# Fitting a helical minibinder to a charged, partly greasy face of CcmA

How do you cover exposed tyrosines and leucines when they sit among arginines, lysines and acidic groups? Hydrophobic side chains want burial, while charges pay to leave water unless they find partners. That is the problem at this site on CcmA, the cytochrome c biogenesis ATP-binding export protein from Acidithrix. All structures here are models, and the binding effects are predicted from them, not measured.

Target: MSLASETEAAYLIELDHIGIQVGGFPAVYGLTLRVEPGDLLLISGPNGAGKTTLFRAIAGLARINSGRGSVLGFDLYYPDRGLRSRIGLISHTSYLYEDLSVDQNLKITTKSLGLSPQRVESAKELLGLDRRLCQTSVSQLSAGQKKRVTLANLVIKNPPIWLLDEPHASLDSNGRSVVDMLILEAKKRGTAVLVSSHEGHGPLLGSGRSLTLVGGRFLPSPRDDKAAFDKEGSSIDSTWDPSA

Starting binder: NDFEKELAEDKKELKKLFKRFLKIIDDDDDDKEKKLSKLLKEVKEFEKKLDARLNKLAKNKKIDDEEREKYYEKIQDQIDKADNLYFIIEDLLD

Modelled complex:
Amino acid sequence: MSLASETEAAYLIELDHIGIQVGGFPAVYGLTLRVEPGDLLLISGPNGAGKTTLFRAIAGLARINSGRGSVLGFDLYYPDRGLRSRIGLISHTSYLYEDLSVDQNLKITTKSLGLSPQRVESAKELLGLDRRLCQTSVSQLSAGQKKRVTLANLVIKNPPIWLLDEPHASLDSNGRSVVDMLILEAKKRGTAVLVSSHEGHGPLLGSGRSLTLVGGRFLPSPRDDKAAFDKEGSSIDSTWDPSA
Amino acid sequence: NDFEKELAEDKKELKKLFKRFLKIIDDDDDDKEKKLSKLLKEVKEFEKKLDARLNKLAKNKKIDDEEREKYYEKIQDQIDKADNLYFIIEDLLD
């Protein structure tokens, strides 16, 4: 596997008219998307629009049924375990092991990736996971506390693509601000971040591209219909396909 | 109903598989690889059972699409967690 394509203006995510079926029903239908390092995509749409299904496919947890899809060079028709290890997925379905403590969950992440214990302690501090909470079974946590553990796993893993399905849900205003900070810092580091919400994106609006997903497809955006429009477009515009 | 009872049983079985994994890792006995290999096989058999439940659900004509989707999501959650355990064990045996 060559990493050169990732660093030479290759898209991290390249989807071309993909379709995805869930339980025999089309959840994503003819969807096209291109994502570069450092992109922030703010995906809006009602529940059931296909946001979670799209994220699962990008994460290698569901295969596409039609079209062409590539993520980090991996073919989405035949998703590979290597792709899953390169993706950070936060969803409403918790991937935490409910009958294990917070510490045990973080240990599984650390051991599976060979990471240092100090990385875990830094994440705990950032996400406000004190000693008592870390010894608590995940099944006893509130939704907001589970979200903070899931975010700690994401920070520990620090993958090149973040897929955040409703990351602000169940958090107070301080927690939502921490999520916004994590997203913007990841973007600065070159992480591609996709954020979905049915309620809106709040302070993140204006920091990334806004897309609306309805019926398994992105709606045309007024801003996406424009040819390259400002100074960044005028200097590099010839390399960007405005018809996309 | 029958789907709720099956889901509760599956959740309990998955918890047992994870508990065994952590015990094997914490004990770190001389036969750790043998125990992990056995657990890997059991996780795979559990996944096969869950796949069969998805097939049964897809063919059930007594429930509407909303109810079917609800149970699909719950069973798929179990499959995803089992897959994660499967790949972790596989990496440790490699």
């Amino acid at each position: 596997m060559s990493l050169a394509s990732e660093t030479e203006a290759a898209y991290l995510i390249e989807l071309d008219h993909i379709g995805i079926q869930v339980g025999g029903f089309p959840a994503v239908y003819g969807l096209t998307l291109r994502v570069e390092p450092g992109d922030l995509l703010l995906i809006s749409g009602p529940n059931g629009a296909g946001k979670t299904t799209l994220f699962r496919a990008i994460a290698g947890l569901a295969r596409i049924n039609s079209g062409r899809g590539s993520v980090l060079g991996f073919d989405l028709y035949y998703p590979d375990r290597g792709l899953r290890s390169r993706i950070g997925l936060i969803s409403h379905t918790s991937y935490l092991y409910e009958d294990l403590s917070v510490d045990q969950n973080l240990k599984i992440t650390t051991k599976s990736l060979g990471l240092s214990p100090q990385r875990v302690e830094s994440a705990k501090e950032l996400l406000g996971l004190d000693r008592r909470l870390c010894q608590t079974s995940v099944s006893q946590l509130s939704a907001g506390q589970k979200k903070r553990v899931t975010l700690a796993n994401l920070v520990i893993k620090n993958p090149p693509i973040w897929l955040l399905d409703e990351p602000h849900a169940s958090l107070d205003s301080n927690g939502r601000s921490v999520v916004d900070m994590l997203i913007l810092e990841a973007k600065k580091r070159g992480t591609a971040v996709l954020v979905s919400s049915h309620e809106g994106h709040g302070p993140l609006l204006g920091s990334g591209r806004s897309l609306t997903l309805v019926g398994g497809r992105f709606l045309p955006s007024p801003r996406d219909d424009k040819a390259a429009f400002d100074k960044e477009g005028s200097s590099i515009d010839s390399t960007w396909d405005p018809s996309a | 109903n029958d789907f709720e009872k099956e889901l509760a049983e599956d959740k309990k079985e998955l918890k047992k598989l994870f508990k065994r994994f952590l015990k094997i890792i914490d004990d770190d006995d001389d036969d750790k690889e043998k125990k992990l290999s056995k657990l890997l096989k059991e996780v795979k058999e559990f996944e096969k059972k869950l796949d069969a439940r998805l097939n049964k659900l897809a063919k059930n004509k007594k429930i509407d699409d909303e109810e079917r989707e609800k149970y699909y999501e719950k069973i798929q959650d179990q499959i995803d967690k089992a897959d994660n355990l499967y790949f972790i064990i596989e990496d440790l045996l490699d």

The binder docks mainly through helices 1 and 3. Mutations always refer to the binder, and each variant is compared with the baseline, the best design so far.

## The two docking helices

If L22N+D80G is introduced, the predicted verdict is weaker binding. Binder L22 rests against target L100 and Q104, and binder D80 forms a salt bridge with target R56. The variant removes both a hydrophobic side chain and a charge, and yields no reliable pose to show which matters.

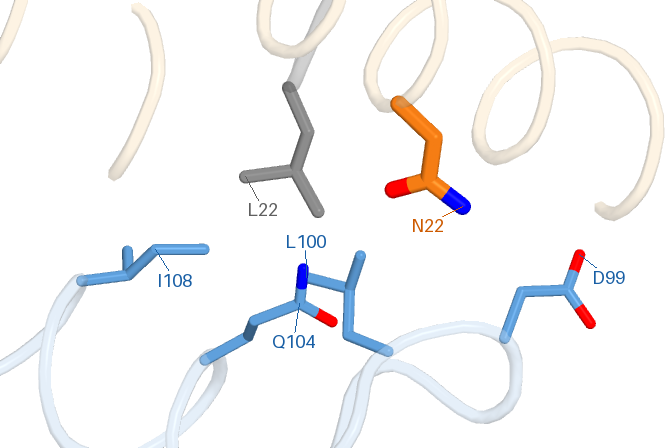
L22N near target D99, L100, Q104 and I108, with the old side chain gray, the new one orange and target residues blue. These views use one predicted model apiece and draw its polar contacts as dashes; some don't hold up in repeat predictions, and the text doesn't count them.

Applied to the baseline, D77I+F87R is predicted to be binding-neutral. Isoleucine keeps the contact with target T93 and adds Y95. Arginine, however, gives up phenylalanine's packing on target R81 and only grazes S85, so the changes may cancel.

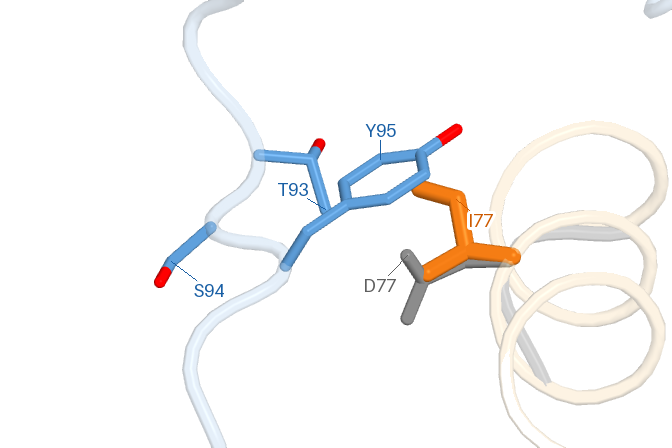
D77I beside target T93, S94 and Y95, with the old binder overlaid on the new pose.

With E73D+N84Q, modelled binding stays put. Position 73 has little contact to lose. The longer amide at binder position 84 trades a hydrogen bond to target Y97 for packing on Y95.

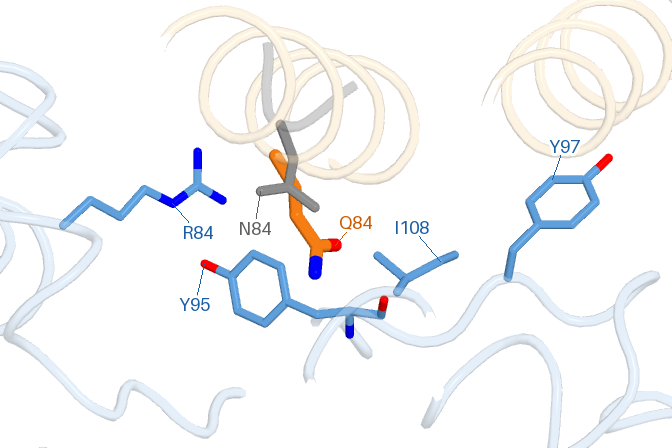
N84Q among target R84, Y95, Y97 and I108.

If K19R+L57V goes in, the expected result is no real change. Arginine turns a glancing contact with target D99 into a salt bridge, which perhaps earns little so close to water. Binder position 57 makes no lasting target contact either way.

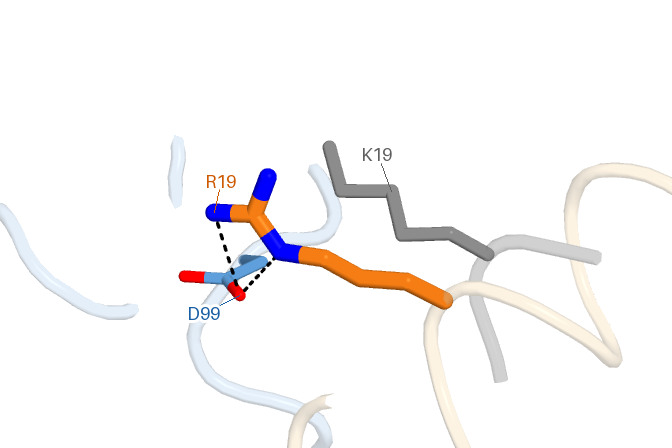
K19R next to target D99.

F18I+D80G leaves predicted binding about level. Isoleucine still lies against target Y97. Glycine forfeits the bridge to target R56, while binder L85 and I88 pick up contacts with target Y97 and I108. Since D80G is tolerated here, L22N looks the likelier cause of the earlier loss.

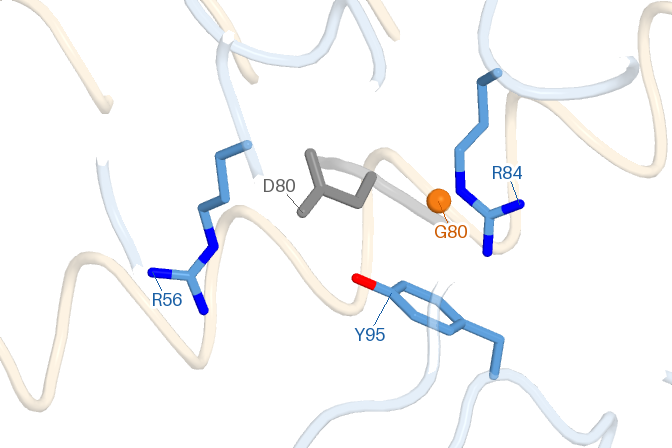
D80G with target R56, R84 and Y95.

With L22K+D91Y, computed binding goes down. Again there is no trustworthy pose. Binder D91 has no stable target contact to lose, so suspicion falls on putting a charge where leucine covers target L100, though neither mutation is tested alone.

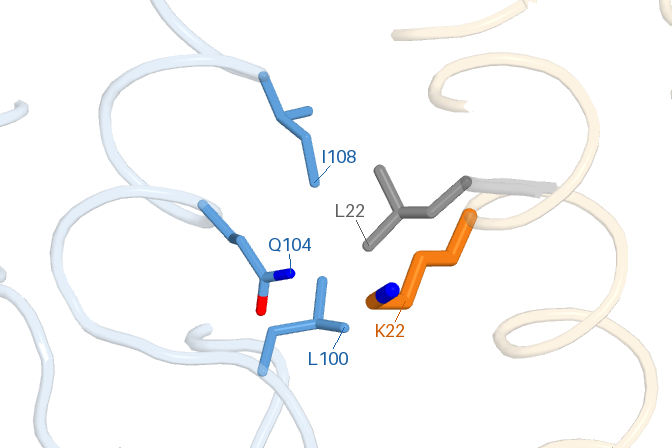
L22K near target L100, Q104 and I108.

## Around the target's tyrosine loop

For D77E+D80F, the predicted verdict is little change. Glutamate reaches target Y95 as well as T93, and phenylalanine exchanges the R56 salt bridge for packing on target L61 and Y95. Binder L22 also slips off target L100, which may offset the new packing.

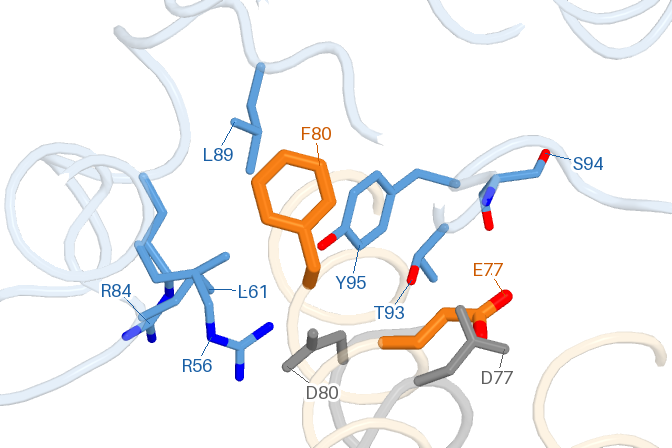
D80F and D77E with target R56, L61, T93 and Y95.

On the same baseline, K15E+E90K is neutral in the model. Glutamate hydrogen-bonds to the backbone of target E98 and D99, but brings negative charge close to D99, plausibly cancelling the benefit. Neither residue at binder position 90 holds onto the target here.

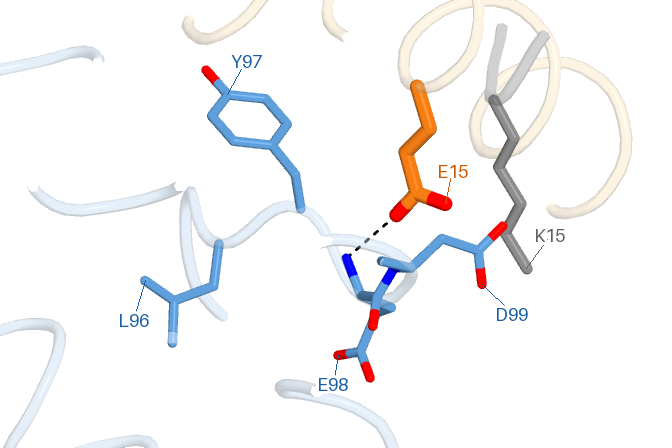
K15E along target L96, Y97, E98 and D99.

With F18V+K19R, predicted binding goes up, and this becomes the baseline. Valine touches both target Y97 and L100, while arginine hydrogen-bonds to the backbone of target D99 and lies against L100. K19R brought no gain alongside L57V, so the smaller valine may help this helix settle, but its effect is not isolated.

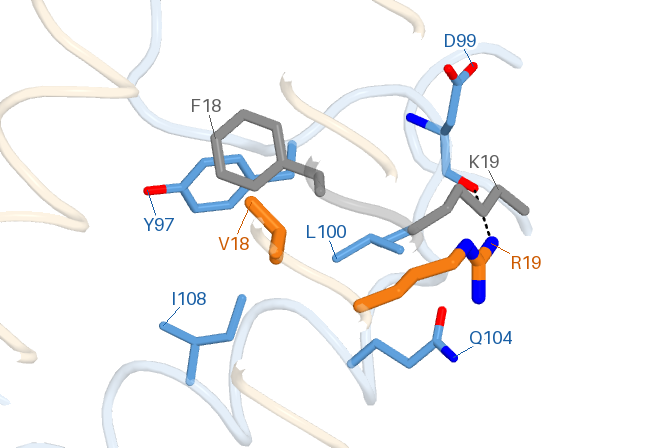
F18V and K19R against target Y97, D99 and L100.

## The end of helix 3 and the target's arginines

If F21E+F87Y is added, the computed verdict is about the same binding. Binder position 21 only brushes target I108 before and after. Tyrosine shifts from target R81 to R84, keeps S85 and hydrogen-bonds to K157, but binder K81 loses a backbone hydrogen bond with target Y97.

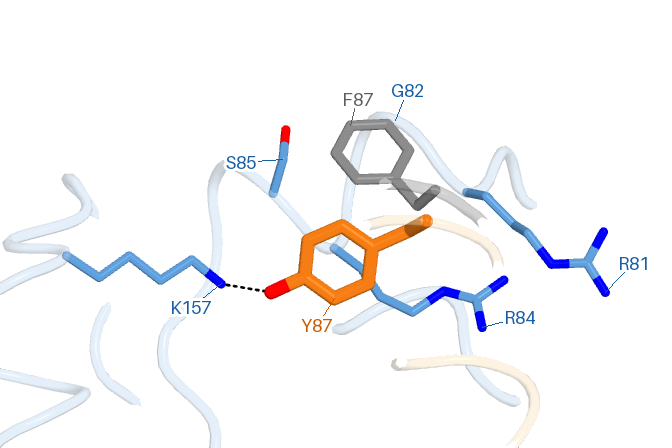
F87Y among target R81, R84, S85 and K157.

Applied to the baseline, F87L+I88Q strongly favors predicted binding, and both mutations carry forward. Leucine retains phenylalanine's contacts with target R81 and S85 and adds R84; arginine's carbon stem offers a reasonable packing surface. Where isoleucine rested on target S112, glutamine hydrogen-bonds to target Y97, and a backbone hydrogen bond forms with S112.

Binder F21 also settles onto target I108 and binder D77 hydrogen-bonds to target T93, although binder N84 loses its bond to target Y97. That suggests a broader reseating, with credit belonging to the pair.

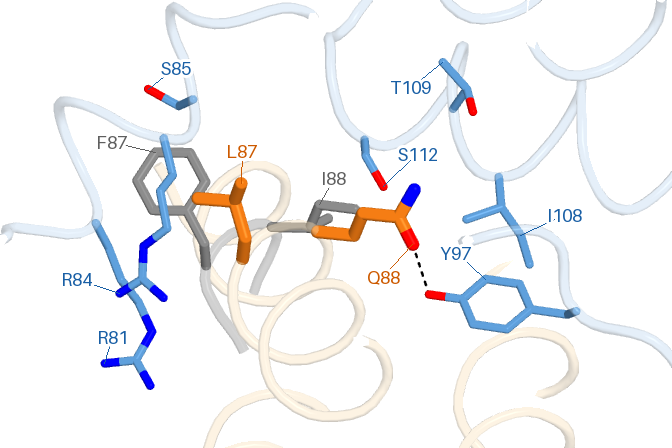
F87L and I88Q with target R81, R84, S85, Y97 and S112.

With K44W+E47N on helix 2, expected binding holds steady. Binder K44 sits uncomfortably near the positive target R81, while binder E47 forms a salt bridge with it. Neither replacement keeps contact, so a repulsion and an attraction disappear together.

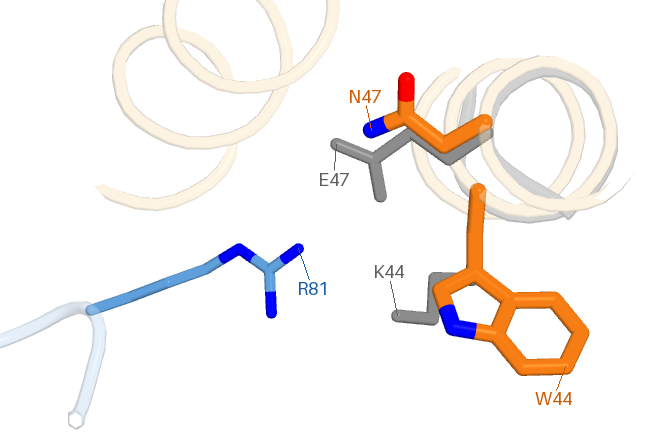
E47N and K44W near target R81.

If N84L+Y86H is introduced, the predicted verdict is improvement, making this the baseline. Binder position 84 moves from target Y95 onto target R84, whose stem should suit leucine. Histidine keeps tyrosine's packing on target R81 and adds a hydrogen bond. The clash of charges between binder K44 and target R81 also disappears, though the backbone bond between binder Q88 and target S112 is lost. Either mutation could be responsible.

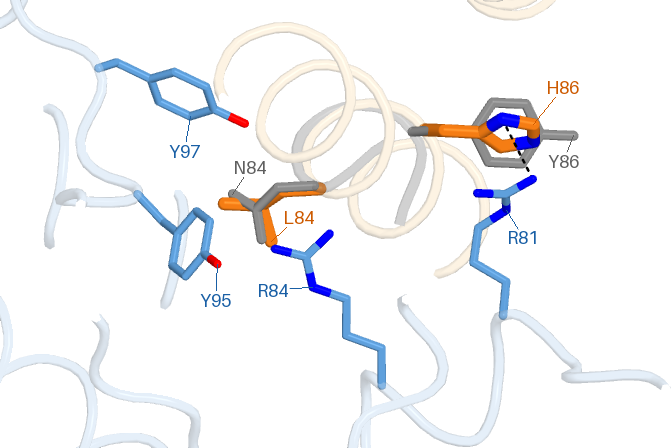
N84L and Y86H with target R81, R84, Y95 and Y97.

## The middle of helix 3

S37R+Q76E is computed to make little difference. Binder position 37 stays clear of the target. Glutamate adds a salt bridge to the existing contact with target R56, perhaps worth little because binder D80 already pairs with that arginine.

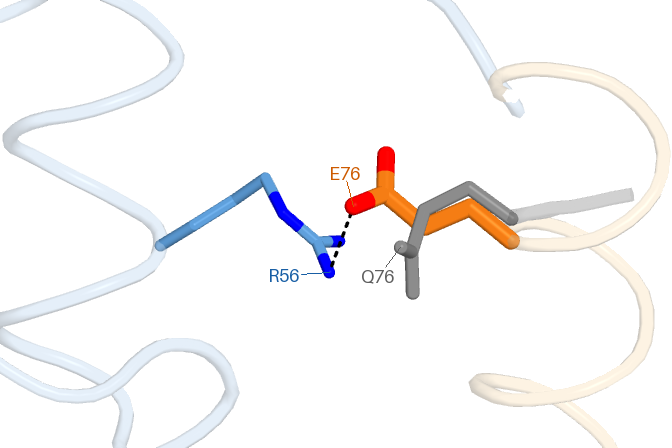
Q76E beside target R56.

With K81Y+L87P, predicted binding stays where it is. Lysine only skims the target loop, whereas tyrosine packs against T93, Y95, L96 and Y97 and hydrogen-bonds to the loop backbone. Proline keeps target R81 but loses R84 and S85, and binder D83 loses its bridge to target R84. Proline also tends to disturb helices, so a gain may be masked.

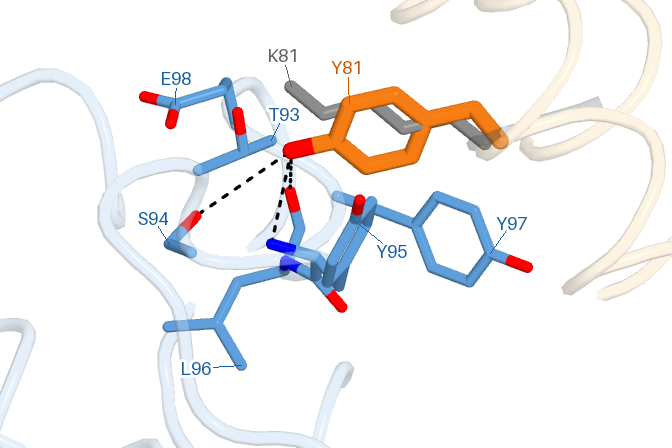
K81Y along the target loop from T93 to E98.

If D26E+D80T is introduced, the predicted verdict is impairment. Glutamate preserves the salt bridge to target K107. Threonine still touches target Y95 but loses the R56 bridge and a backbone hydrogen bond with target R84, and binder D77 no longer hydrogen-bonds to target T93. Glycine and phenylalanine were tolerated at position 80 earlier, so this network may matter only in the newer pose, or D26E may contribute.

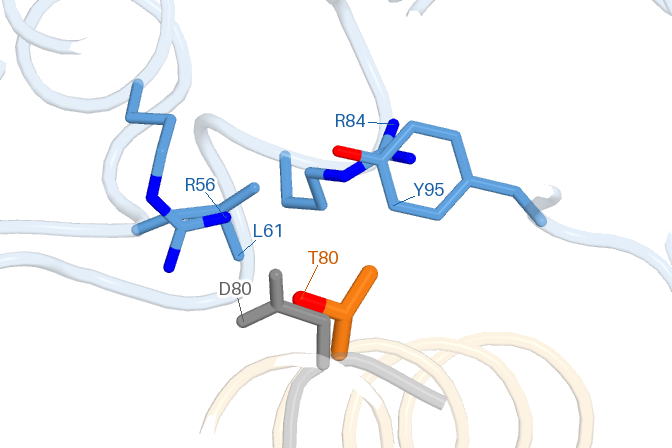
D80T with target R56, L61, R84 and Y95.

## The assembled interface

The best design carries F18V+K19R+N84L+Y86H+F87L+I88Q. It is predicted to bind far better than the start, with a confidently modelled interface.

Final binder: NDFEKELAEDKKELKKLVRRFLKIIDDDDDDKEKKLSKLLKEVKEFEKKLDARLNKLAKNKKIDDEEREKYYEKIQDQIDKADLLHLQIEDLLD

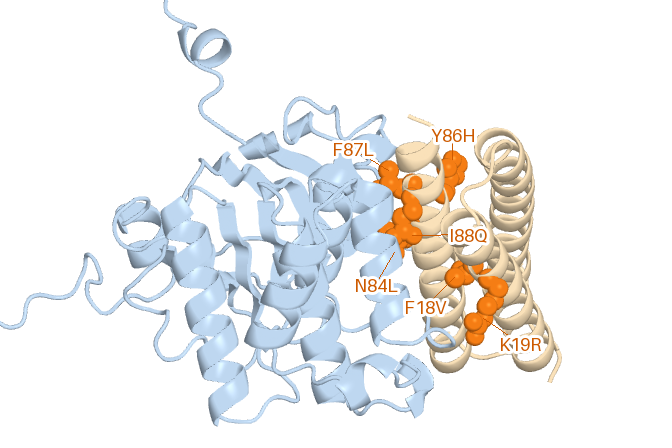
The final complex, with the target pale blue, the binder pale orange and side chains that differ from the start as orange spheres.

On helix 1, the predictions favor aliphatic V18 and L22 over the target's Y97, L100 and I108 patch, bordered by binder R19 at target D99 and binder D26 at target K107.

On helix 3, they favor leucines at 84 and 87 against the target's arginines, with hydrogen-bonding side chains beside them: H86 for target R81 and Q88 for target Y97. Binder acids E47, D80, D83 and E90 complement target R56, R81 and R84. These preferences come from paired mutations and modelled contacts, so treat them as a set.

Avoid polar or charged replacements for binder L22, and be wary of disturbing D26 and D80 together. Do not count on an extra salt bridge alone, since the predicted gains all combine closer hydrophobic packing with new hydrogen bonds.